# Nanobody variants against TsaE

The target is the tRNA threonylcarbamoyladenosine biosynthesis protein TsaE from Bacillota.

Target sequence: MKKYISKSMEDTKNLGEKLGKLLKKGDIVLLYGDLGSGKTVFAKGIGKGLGIEGEVTSPTFTLVNEHHGREKFYHFDLYRIDDYAELYEIGYEEYFYNEAVCAVEWPERLGPLIPKERLEVLIEKGEEEDLRIITLNAFGKRYEELLKEMD

Starting nanobody, numbered sequentially along the chain: QVQLQESGGGLVQPGGSLRLSCAASGFTYETYSQSWVRQAPGEGREWVSAIRQKNDATYYADSVKGRFTIARDNVKNTLYLLMDSLKSDDTAVYYCARIVRDKESRTLSRIWGQGTQVTVSS

Here is the predicted structure of the unmutated complex.
Amino acid sequence: MKKYISKSMEDTKNLGEKLGKLLKKGDIVLLYGDLGSGKTVFAKGIGKGLGIEGEVTSPTFTLVNEHHGREKFYHFDLYRIDDYAELYEIGYEEYFYNEAVCAVEWPERLGPLIPKERLEVLIEKGEEEDLRIITLNAFGKRYEELLKEMD
Amino acid sequence: QVQLQESGGGLVQPGGSLRLSCAASGFTYETYSQSWVRQAPGEGREWVSAIRQKNDATYYADSVKGRFTIARDNVKNTLYLLMDSLKSDDTAVYYCARIVRDKESRTLSRIWGQGTQVTVSS
């Protein structure tokens, strides 16, 4: 587990970029936090770290966005998923267990489908308006090694 | 512009059967999957069933498994929901939906039909 203090959206994006530079195909990142916590800003950072040109945005009316950088990058927004069974409809396994990087907003909607091996990112608001506490938790050997490199 | 139009709803007795249809028309992005979702009065949406375009794999919510069958007719470009052993709890507005993929961005998005009322009288 590693904790970071972010004092701005730029700090949050820079942390996402640092992570994105270390991500490789097969990696799954779950982004936790309340509405407005900075999940999409963090995902933009991941995209930048993967060398993606253009804007990584939160999908409006969309379920999965596909991007191409150093690796193929899938950005999920599961806010509007009501039943985890809907994930079979979108073929989530073809995204998670492919040779790509995945970032998932609102991963609570996965329910029992949460991958055993994953990186969890929790973004919590601090006492000041722009302050964020960002906690990274590794689940699996790949992600434990990844966190050691985040220094 | 893609339009989805449901039909086949109505009033039926408990234990009865209905077949819902969903016709698609207009310009269509690449279809990824087709599904049925229902909404009972005063409740949120409940996903019911889906069929994947790629391999015709079918999926069902636990509440309808064994009673409902999703099917499609490629010639008519029509999705069906065959509902057997209907219960009062199945009373809802039934919507068909499609998940479509934009060919350039490859973004997946969901589009919805207008809905058809199913009422199971007690």
């Amino acid at each position: 587990m590693k904790k970071y203090i972010s004092k701005s959206m730029e700090d949050t994006k820079n942390l996402g970029e640092k992570l994105g530079k270390l991500l490789k195909k097969g990696d799954i990142v779950l982004l936790y936090g309340d509405l407005g916590s900075g999940k999409t800003v963090f995902a933009k950072g991941i995209g930048k770290g993967l060398g993606i040109e253009g804007e990584v945005t939160s999908p409006t009316f969309t379920l999965v966005n596909e991007h191409h950088g150093r690796e193929k990058f899938y950005h999920f927004d599961l806010y509007r998923i009501d039943d985890y069974a809907e994930l079979y409809e979108i073929g989530y396994e073809e995204y998670f267990y492919n040779e790509a990087v995945c970032a998932v907003e609102w991963p609570e909607r996965l329910g029992p489908l949460i991958p055993k091996e994953r990186l969890e990112v929790l973004i919590e608001k601090g006492e000041e308006e722009d302050l964020r506490i960002i906690t990274l938790n590794a689940f699996g050997k790949r992600y434990e090694e990844l966190l050691k490199e985040m220094d | 512009q893609v339009q989805l139009q449901e039909s086949g709803g109505g009033l039926v007795q408990p234990g009865g059967s209905l077949r819902l249809s969903c016709a698609a028309s207009g310009f269509t992005y690449e279809t990824y999957s087709q599904s049925w979702v229902r909404q009972a009065p005063g409740e949120g949406r409940e996903w019911v069933s889906a069929i994947r375009q790629k391999n015709d794999a079918t999926y069902y919510a636990d509440s309808v498994k064994g009673r409902f069958t999703i099917a499609r007719d490629n010639v008519k470009n029509t999705l069906y929901l065959l509902m057997d052993s209907l219960k009062s709890d199945d009373t809802a507005v039934y919507y068909c939906a499609r998940i479509v993929r934009d060919k350039e961005s490859r973004t997946l998005s969901r589009i919805w039909g207008q809905g058809t009322q199913v009422t199971v009288s007690s």

All structures and binding outcomes here are computed predictions, not measurements.

## 1. Arg110→Tyr

Arg110→Tyr, in the binder's CDR3, is predicted to be deleterious. The arginine forms salt bridges with target Glu86 and Glu89, whereas the tyrosine variant cannot be placed reliably. Losing a positive charge beside these carboxylates is the likely cause, and the starting design remains the current lead.

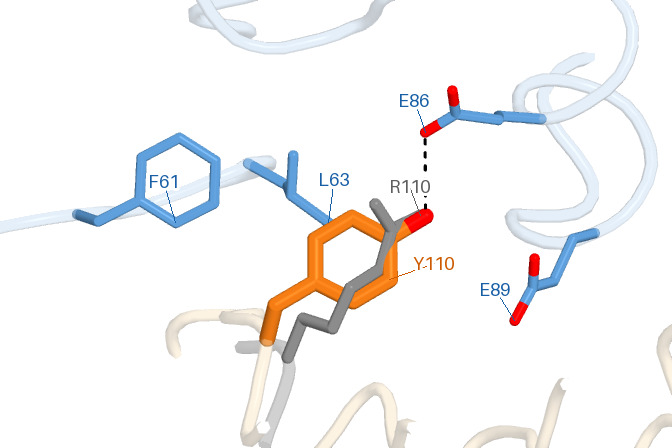
Arg110→Tyr near target Glu86 and Glu89, with the old side chain gray, the new one orange and target residues blue. Throughout, dashed lines are the polar contacts of just the one model drawn; the text counts only contacts that most of the models share.

## 2. Tyr59→Arg + Ser105→Gln

Together, Tyr59→Arg in CDR2 and Ser105→Gln in CDR3 are predicted to be beneficial. Arg59 lies against target Tyr88 as the tyrosine did; Ser105 grazed target Glu66, and Gln105 has no steady partner. Nearby, binder Arg101 takes over the Glu66 salt bridge from Arg106, which now pairs backbone to backbone with Glu66 and rests on target His68. This rearrangement may outweigh binder Thr107's lost hydrogen bond to target Asn65. Both replacements carry forward.

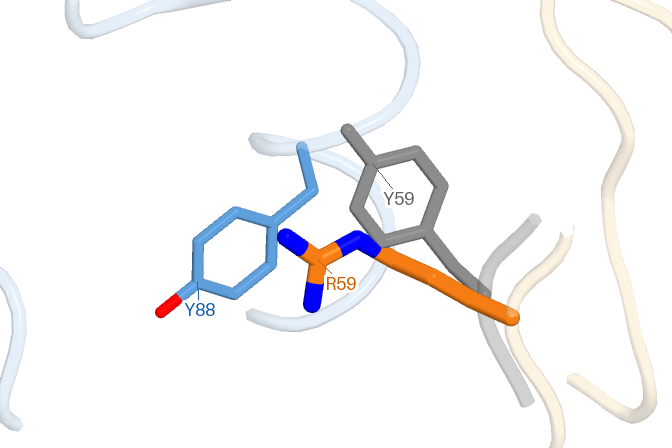
Tyr59→Arg beside target Tyr88.

## 3. Ile99→Lys + Arg110→Asn

The prediction for Ile99→Lys + Arg110→Asn, both in CDR3, is strongly deleterious. In the current lead, Ile99 brushes target Leu63, Glu89 and Ile90, and Arg110 pairs with target Glu86. No convincing complex emerges, perhaps because a charge is added near hydrophobic residues while another is removed from its partner.

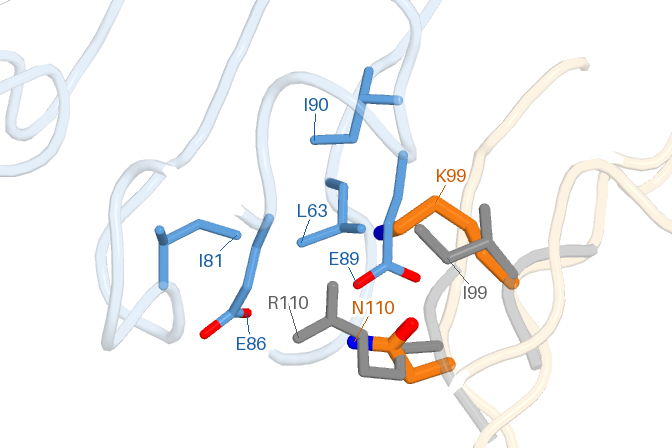
Ile99→Lys + Arg110→Asn laid onto the earlier pose, near target Leu63, Glu86 and Ile90.

## 4. Leu108→Tyr

Leu108→Tyr in CDR3 is predicted to be severely deleterious. The leucine makes main-chain hydrogen bonds with target Leu63 and Val64 and nestles against Val64, Ile90 and Tyr95. The variant has no trustworthy pose; a larger ring with a polar tip probably fits this hydrophobic patch poorly.

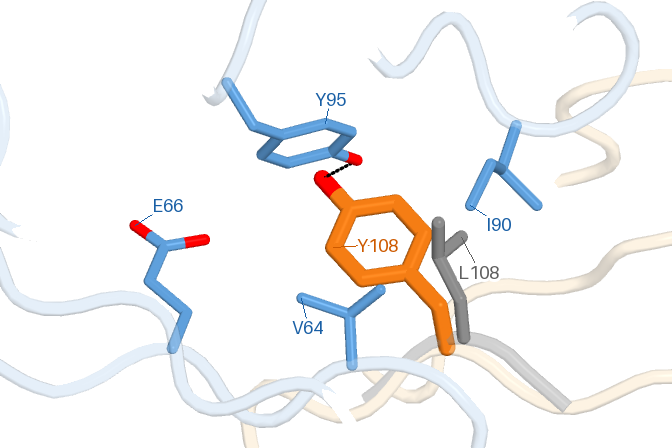
Leu108→Tyr among target Val64, Ile90 and Tyr95.

## 5. Ser35→Arg

In CDR1, Ser35→Arg is predicted to be deleterious. The serine's hydrogen bond to target Glu89 gives way to salt bridges with Glu86 and Glu89. However, binder Trp47 loses its contacts with both glutamates, and binder Arg52 its salt bridge to target Glu94. The charge suits this surface, but the bulk seems to displace neighbours.

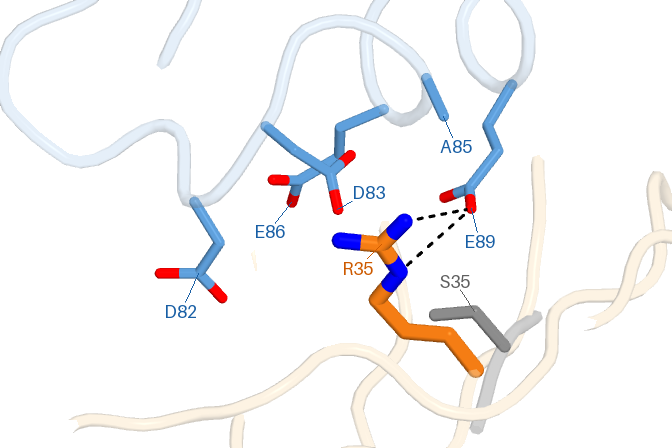
Ser35→Arg near target Asp83, Glu86 and Glu89.

## 6. Arg52→Tyr + Thr107→Met

Combining Arg52→Tyr in CDR2 with Thr107→Met in CDR3 is predicted to be highly deleterious. Arg52 had a salt bridge to target Glu94, and Thr107 sat against target Thr62. The variant's placement is uncertain, so lost charge and possible crowding by methionine cannot be told apart.

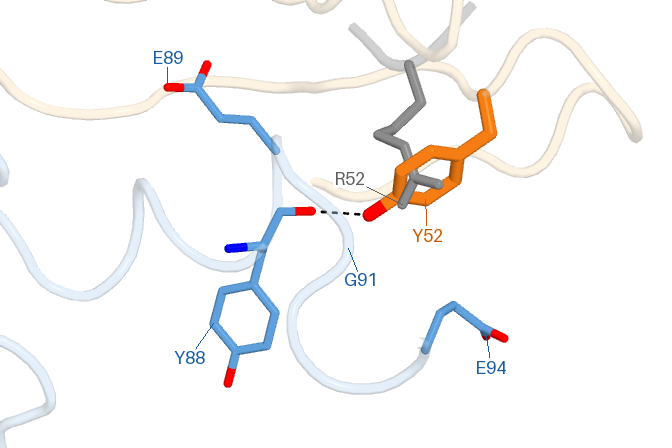
Arg52→Tyr near target Tyr88, Glu89 and Glu94.

## 7. Asn55→Asp

Asn55→Asp in CDR2 is predicted to be neutral. Neither side chain keeps a steady hold on the target. The salt bridge from binder Arg52 to target Glu94 disappears, suggesting that it is not essential by itself. The current lead keeps Asn55.

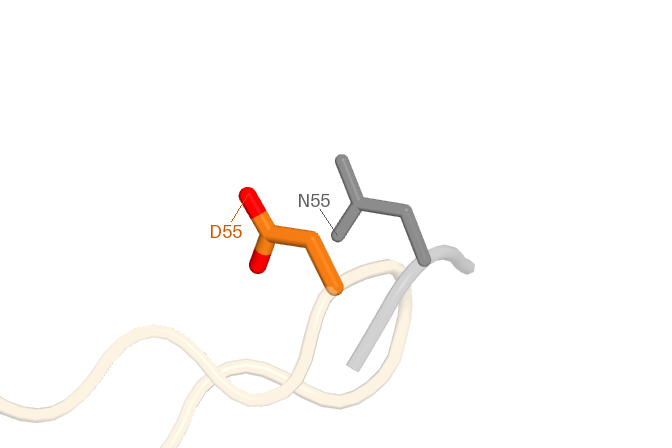
Asn55→Asp, with no target residue close enough to draw.

## 8. Arg101→Asn + Leu108→Phe

A strongly deleterious effect is predicted for the CDR3 pair Arg101→Asn + Leu108→Phe. Asparagine cannot keep the salt bridge to target Glu66, and phenylalanine needs more room than leucine against target Val64, Ile90 and Tyr95. No dependable pose results. This echoes Leu108→Tyr, although either replacement could be responsible.

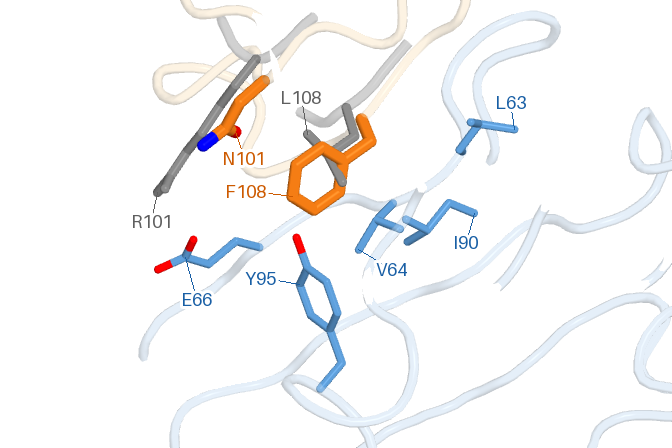
Arg101→Asn + Leu108→Phe laid onto the earlier pose, near target Val64, Glu66 and Tyr95.

## 9. Arg101→Tyr + Ser109→Asn

The CDR3 pair Arg101→Tyr + Ser109→Asn is predicted to be beneficial. Tyr101 meets target Glu66 with a hydrogen bond in place of a salt bridge, so a charge appears unnecessary there. Ser109 only skimmed target Phe61, Thr62 and Leu63, while the longer Asn109 hydrogen-bonds to Thr62. Their contributions cannot be separated, and both join the current lead.

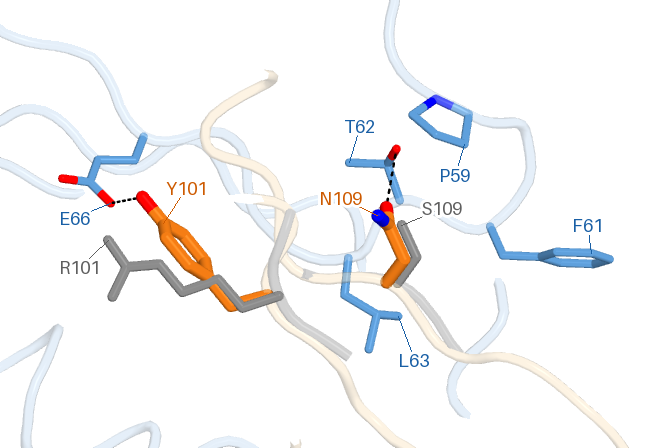
Arg101→Tyr + Ser109→Asn near target Thr62 and Glu66.

## 10. Ser35→His + Ile99→Met

Ser35→His + Ile99→Met, spanning CDR1 and CDR3, is predicted to be very deleterious. Ser35 lies just within reach of target Glu89, and Ile99 fits against target Leu63, Glu89 and Ile90. The variant cannot be positioned with confidence, possibly because the space around Glu89 is too tight for longer side chains.

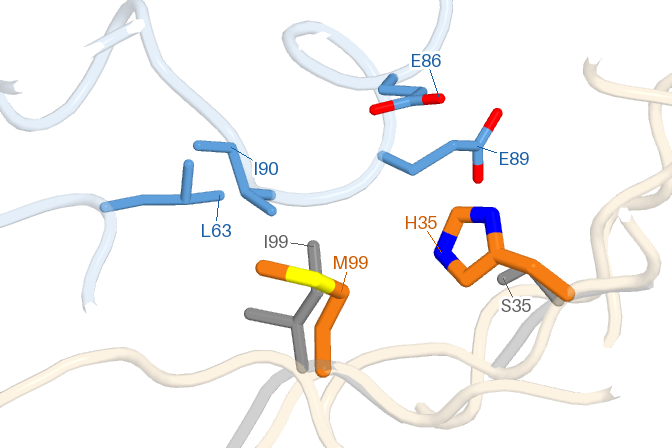
Ser35→His + Ile99→Met near target Leu63, Glu89 and Ile90.

## 11. Tyr32→Ile

Tyr32→Ile in CDR1 is predicted to be strongly beneficial. Tyrosine made only glancing contact with target Glu89, Ile90 and Tyr95, and isoleucine likewise just grazes Glu89 and Ile90. Binder Arg106 gains a hydrogen bond to target His68, but the contacts do not explain so large an effect. Ile32 is carried forward.

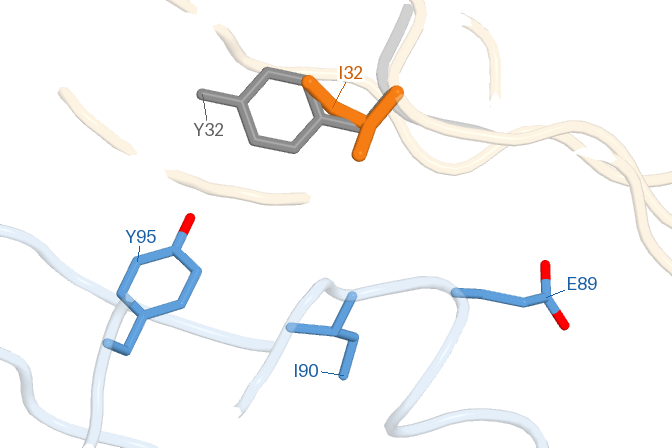
Tyr32→Ile beside target Glu89, Ile90 and Tyr95.

## 12. Arg110→Val

For Arg110→Val in CDR3, the prediction is severely deleterious. A short hydrocarbon cannot replace the salt bridge to target Glu86, and the complex becomes ill defined. As with tyrosine, the result suggests that this position needs a long, positively charged side chain.

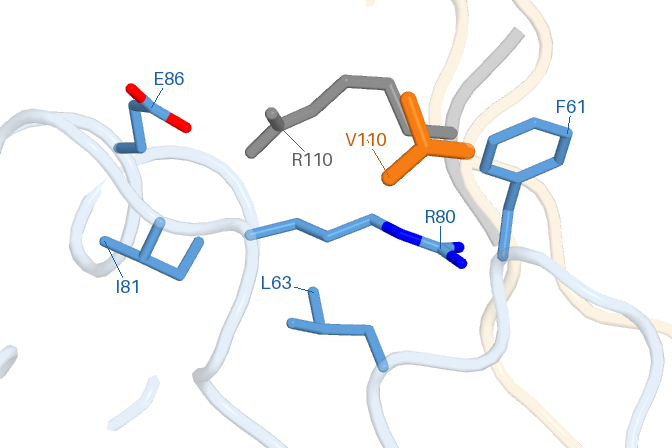
Arg110→Val near target Arg80, Ile81 and Glu86.

## 13. Gln34→Met + Arg59→Tyr

Gln34→Met in CDR1, with Arg59→Tyr in CDR2, is predicted to be deleterious. Locally little changes: position 34 still brushes target Glu89, and position 59 still leans on target Tyr88. Binder Ser35 and Trp47, however, lose their hydrogen bonds to Glu89, which points to an indirect effect of either replacement or both.

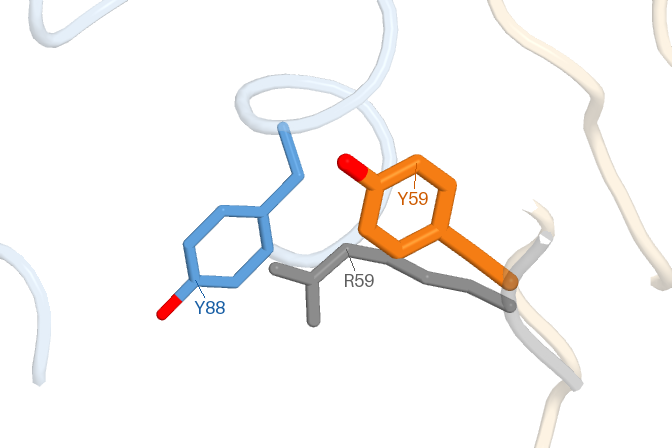
Arg59→Tyr beside target Tyr88.

## 14. Ser35→Ala + Arg52→Asp

Across CDR1 and CDR2, Ser35→Ala + Arg52→Asp is predicted to be deleterious. Alanine lacks the hydroxyl that bonded to target Glu89. Aspartate gives up the arginine's contacts with target Tyr88, Glu89 and Glu94, and is plausibly repelled by the glutamates. On the binder, Ser33 also loses its hydrogen bond to Glu89, and Lys54 its salt bridge to Glu94; a new bond from Arg110 to the backbone of target Arg80 does not compensate.

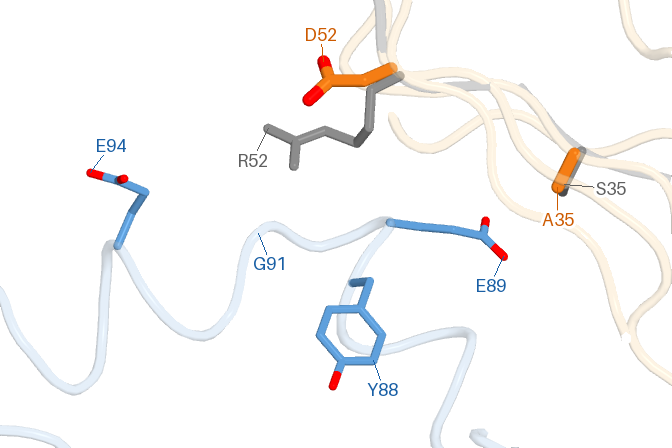
Ser35→Ala + Arg52→Asp near target Tyr88, Glu89 and Glu94.

## 15. Ile99→Glu + Thr107→Ser

Ile99→Glu + Thr107→Ser in CDR3 is predicted to be highly deleterious. Glu99 keeps target Ile90 but loses Leu63 and Glu89, and Ser107 loosens the contact with target Thr62. Binder Ser33, Ser35 and Trp47 all lose their hydrogen bonds to Glu89, although binder Arg59 gains a salt bridge to it. A carboxylate beside Glu89 probably upsets this network.

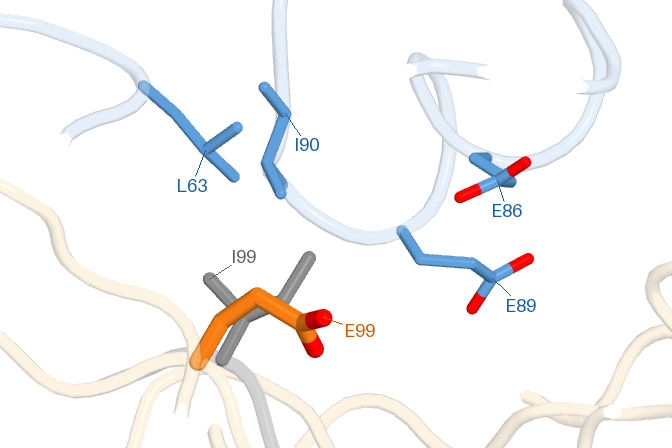
Ile99→Glu among target Leu63, Glu89 and Ile90.

## 16. Asn109→Pro + Arg110→Asn

The adjacent CDR3 replacements Asn109→Pro + Arg110→Asn are predicted to be strongly deleterious. They remove the side chains that bonded to target Thr62 and Glu86, and no reliable arrangement is found. Charge loss at 110 could suffice, though proline may also distort the loop.

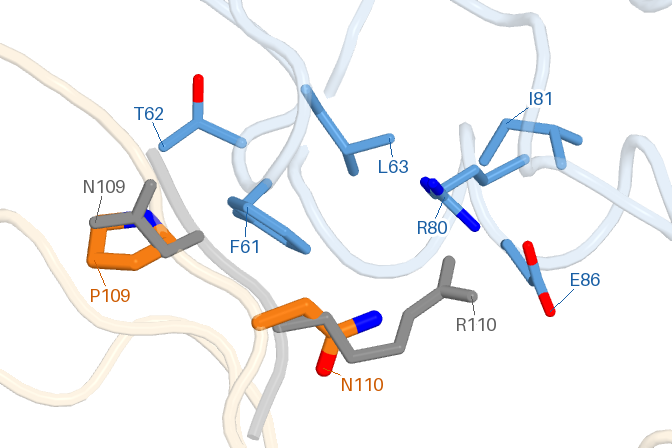
Asn109→Pro + Arg110→Asn near target Thr62 and Glu86.

## 17. Leu108→Ile

With Leu108→Ile in CDR3, the predicted effect is neutral. The main-chain bonds to target Leu63 and Val64 persist, and the side chain stays on Val64 while trading target Ile90 for Tyr95. The patch apparently accepts either aliphatic isomer. The current lead retains leucine.

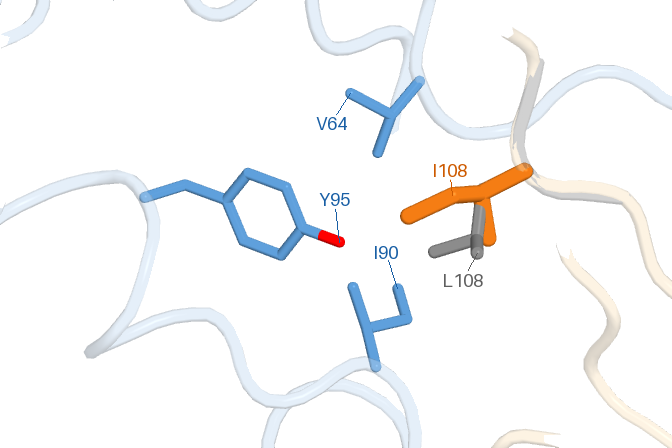
Leu108→Ile among target Val64, Ile90 and Tyr95.

## 18. Ile99→Leu + Arg110→Gly

Ile99→Leu + Arg110→Gly in CDR3 is predicted to be severely deleterious. Ile99 fitted against target Leu63, Glu89 and Ile90, and Arg110 paired with target Glu86; the variant has no well-supported pose. Earlier designs make the missing arginine the likelier cause, but leucine is not tested alone.

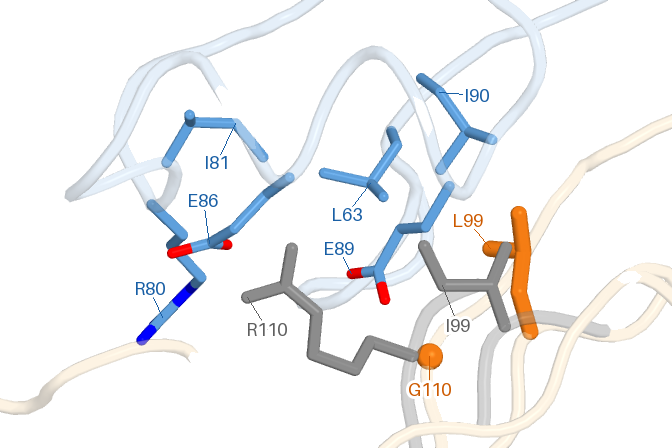
Ile99→Leu + Arg110→Gly near target Leu63, Glu86 and Ile90.

## The final design and what TsaE asks of a binder

Design 11 is the best overall, with far better predicted binding than the start. It carries Tyr32→Ile + Tyr59→Arg + Arg101→Tyr + Ser105→Gln + Ser109→Asn, and its interface is modelled with confidence.

Final sequence: QVQLQESGGGLVQPGGSLRLSCAASGFTYETISQSWVRQAPGEGREWVSAIRQKNDATRYADSVKGRFTIARDNVKNTLYLLMDSLKSDDTAVYYCARIVYDKEQRTLNRIWGQGTQVTVSS

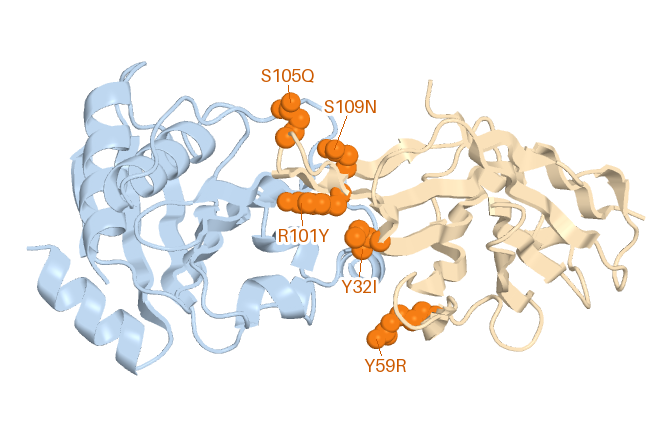
The final complex, with the target pale blue, the binder pale orange and side chains that differ from the start as orange spheres.

The predictions favor hydrogen-bond donors and well-placed positive charges facing the target's helical glutamates. Binder Ser33, Ser35 and framework Trp47 surround target Glu89, while binder Arg52 and Lys54 meet target Glu94. Binder Arg110, opposite target Glu86, tolerates none of the replacements tried.

Along the target's strand, they favor backbone pairing through binder residues 106 and 108, with leucine or isoleucine at 108 and Ile99 covering the adjoining hydrophobic surface. Binder Tyr101 and Asn109, favored as a pair, supply neutral hydrogen bonds to target Glu66 and Thr62. Isoleucine is preferred to tyrosine at binder position 32, for reasons that remain unclear.

On the binder, the predictions argue against losing the charge at 110, aromatic rings at 108 and bulk at 35. Less directly, from paired replacements, they also disfavor acidic residues at 52 or 99 and changes that disturb the hydrogen bonds to target Glu89.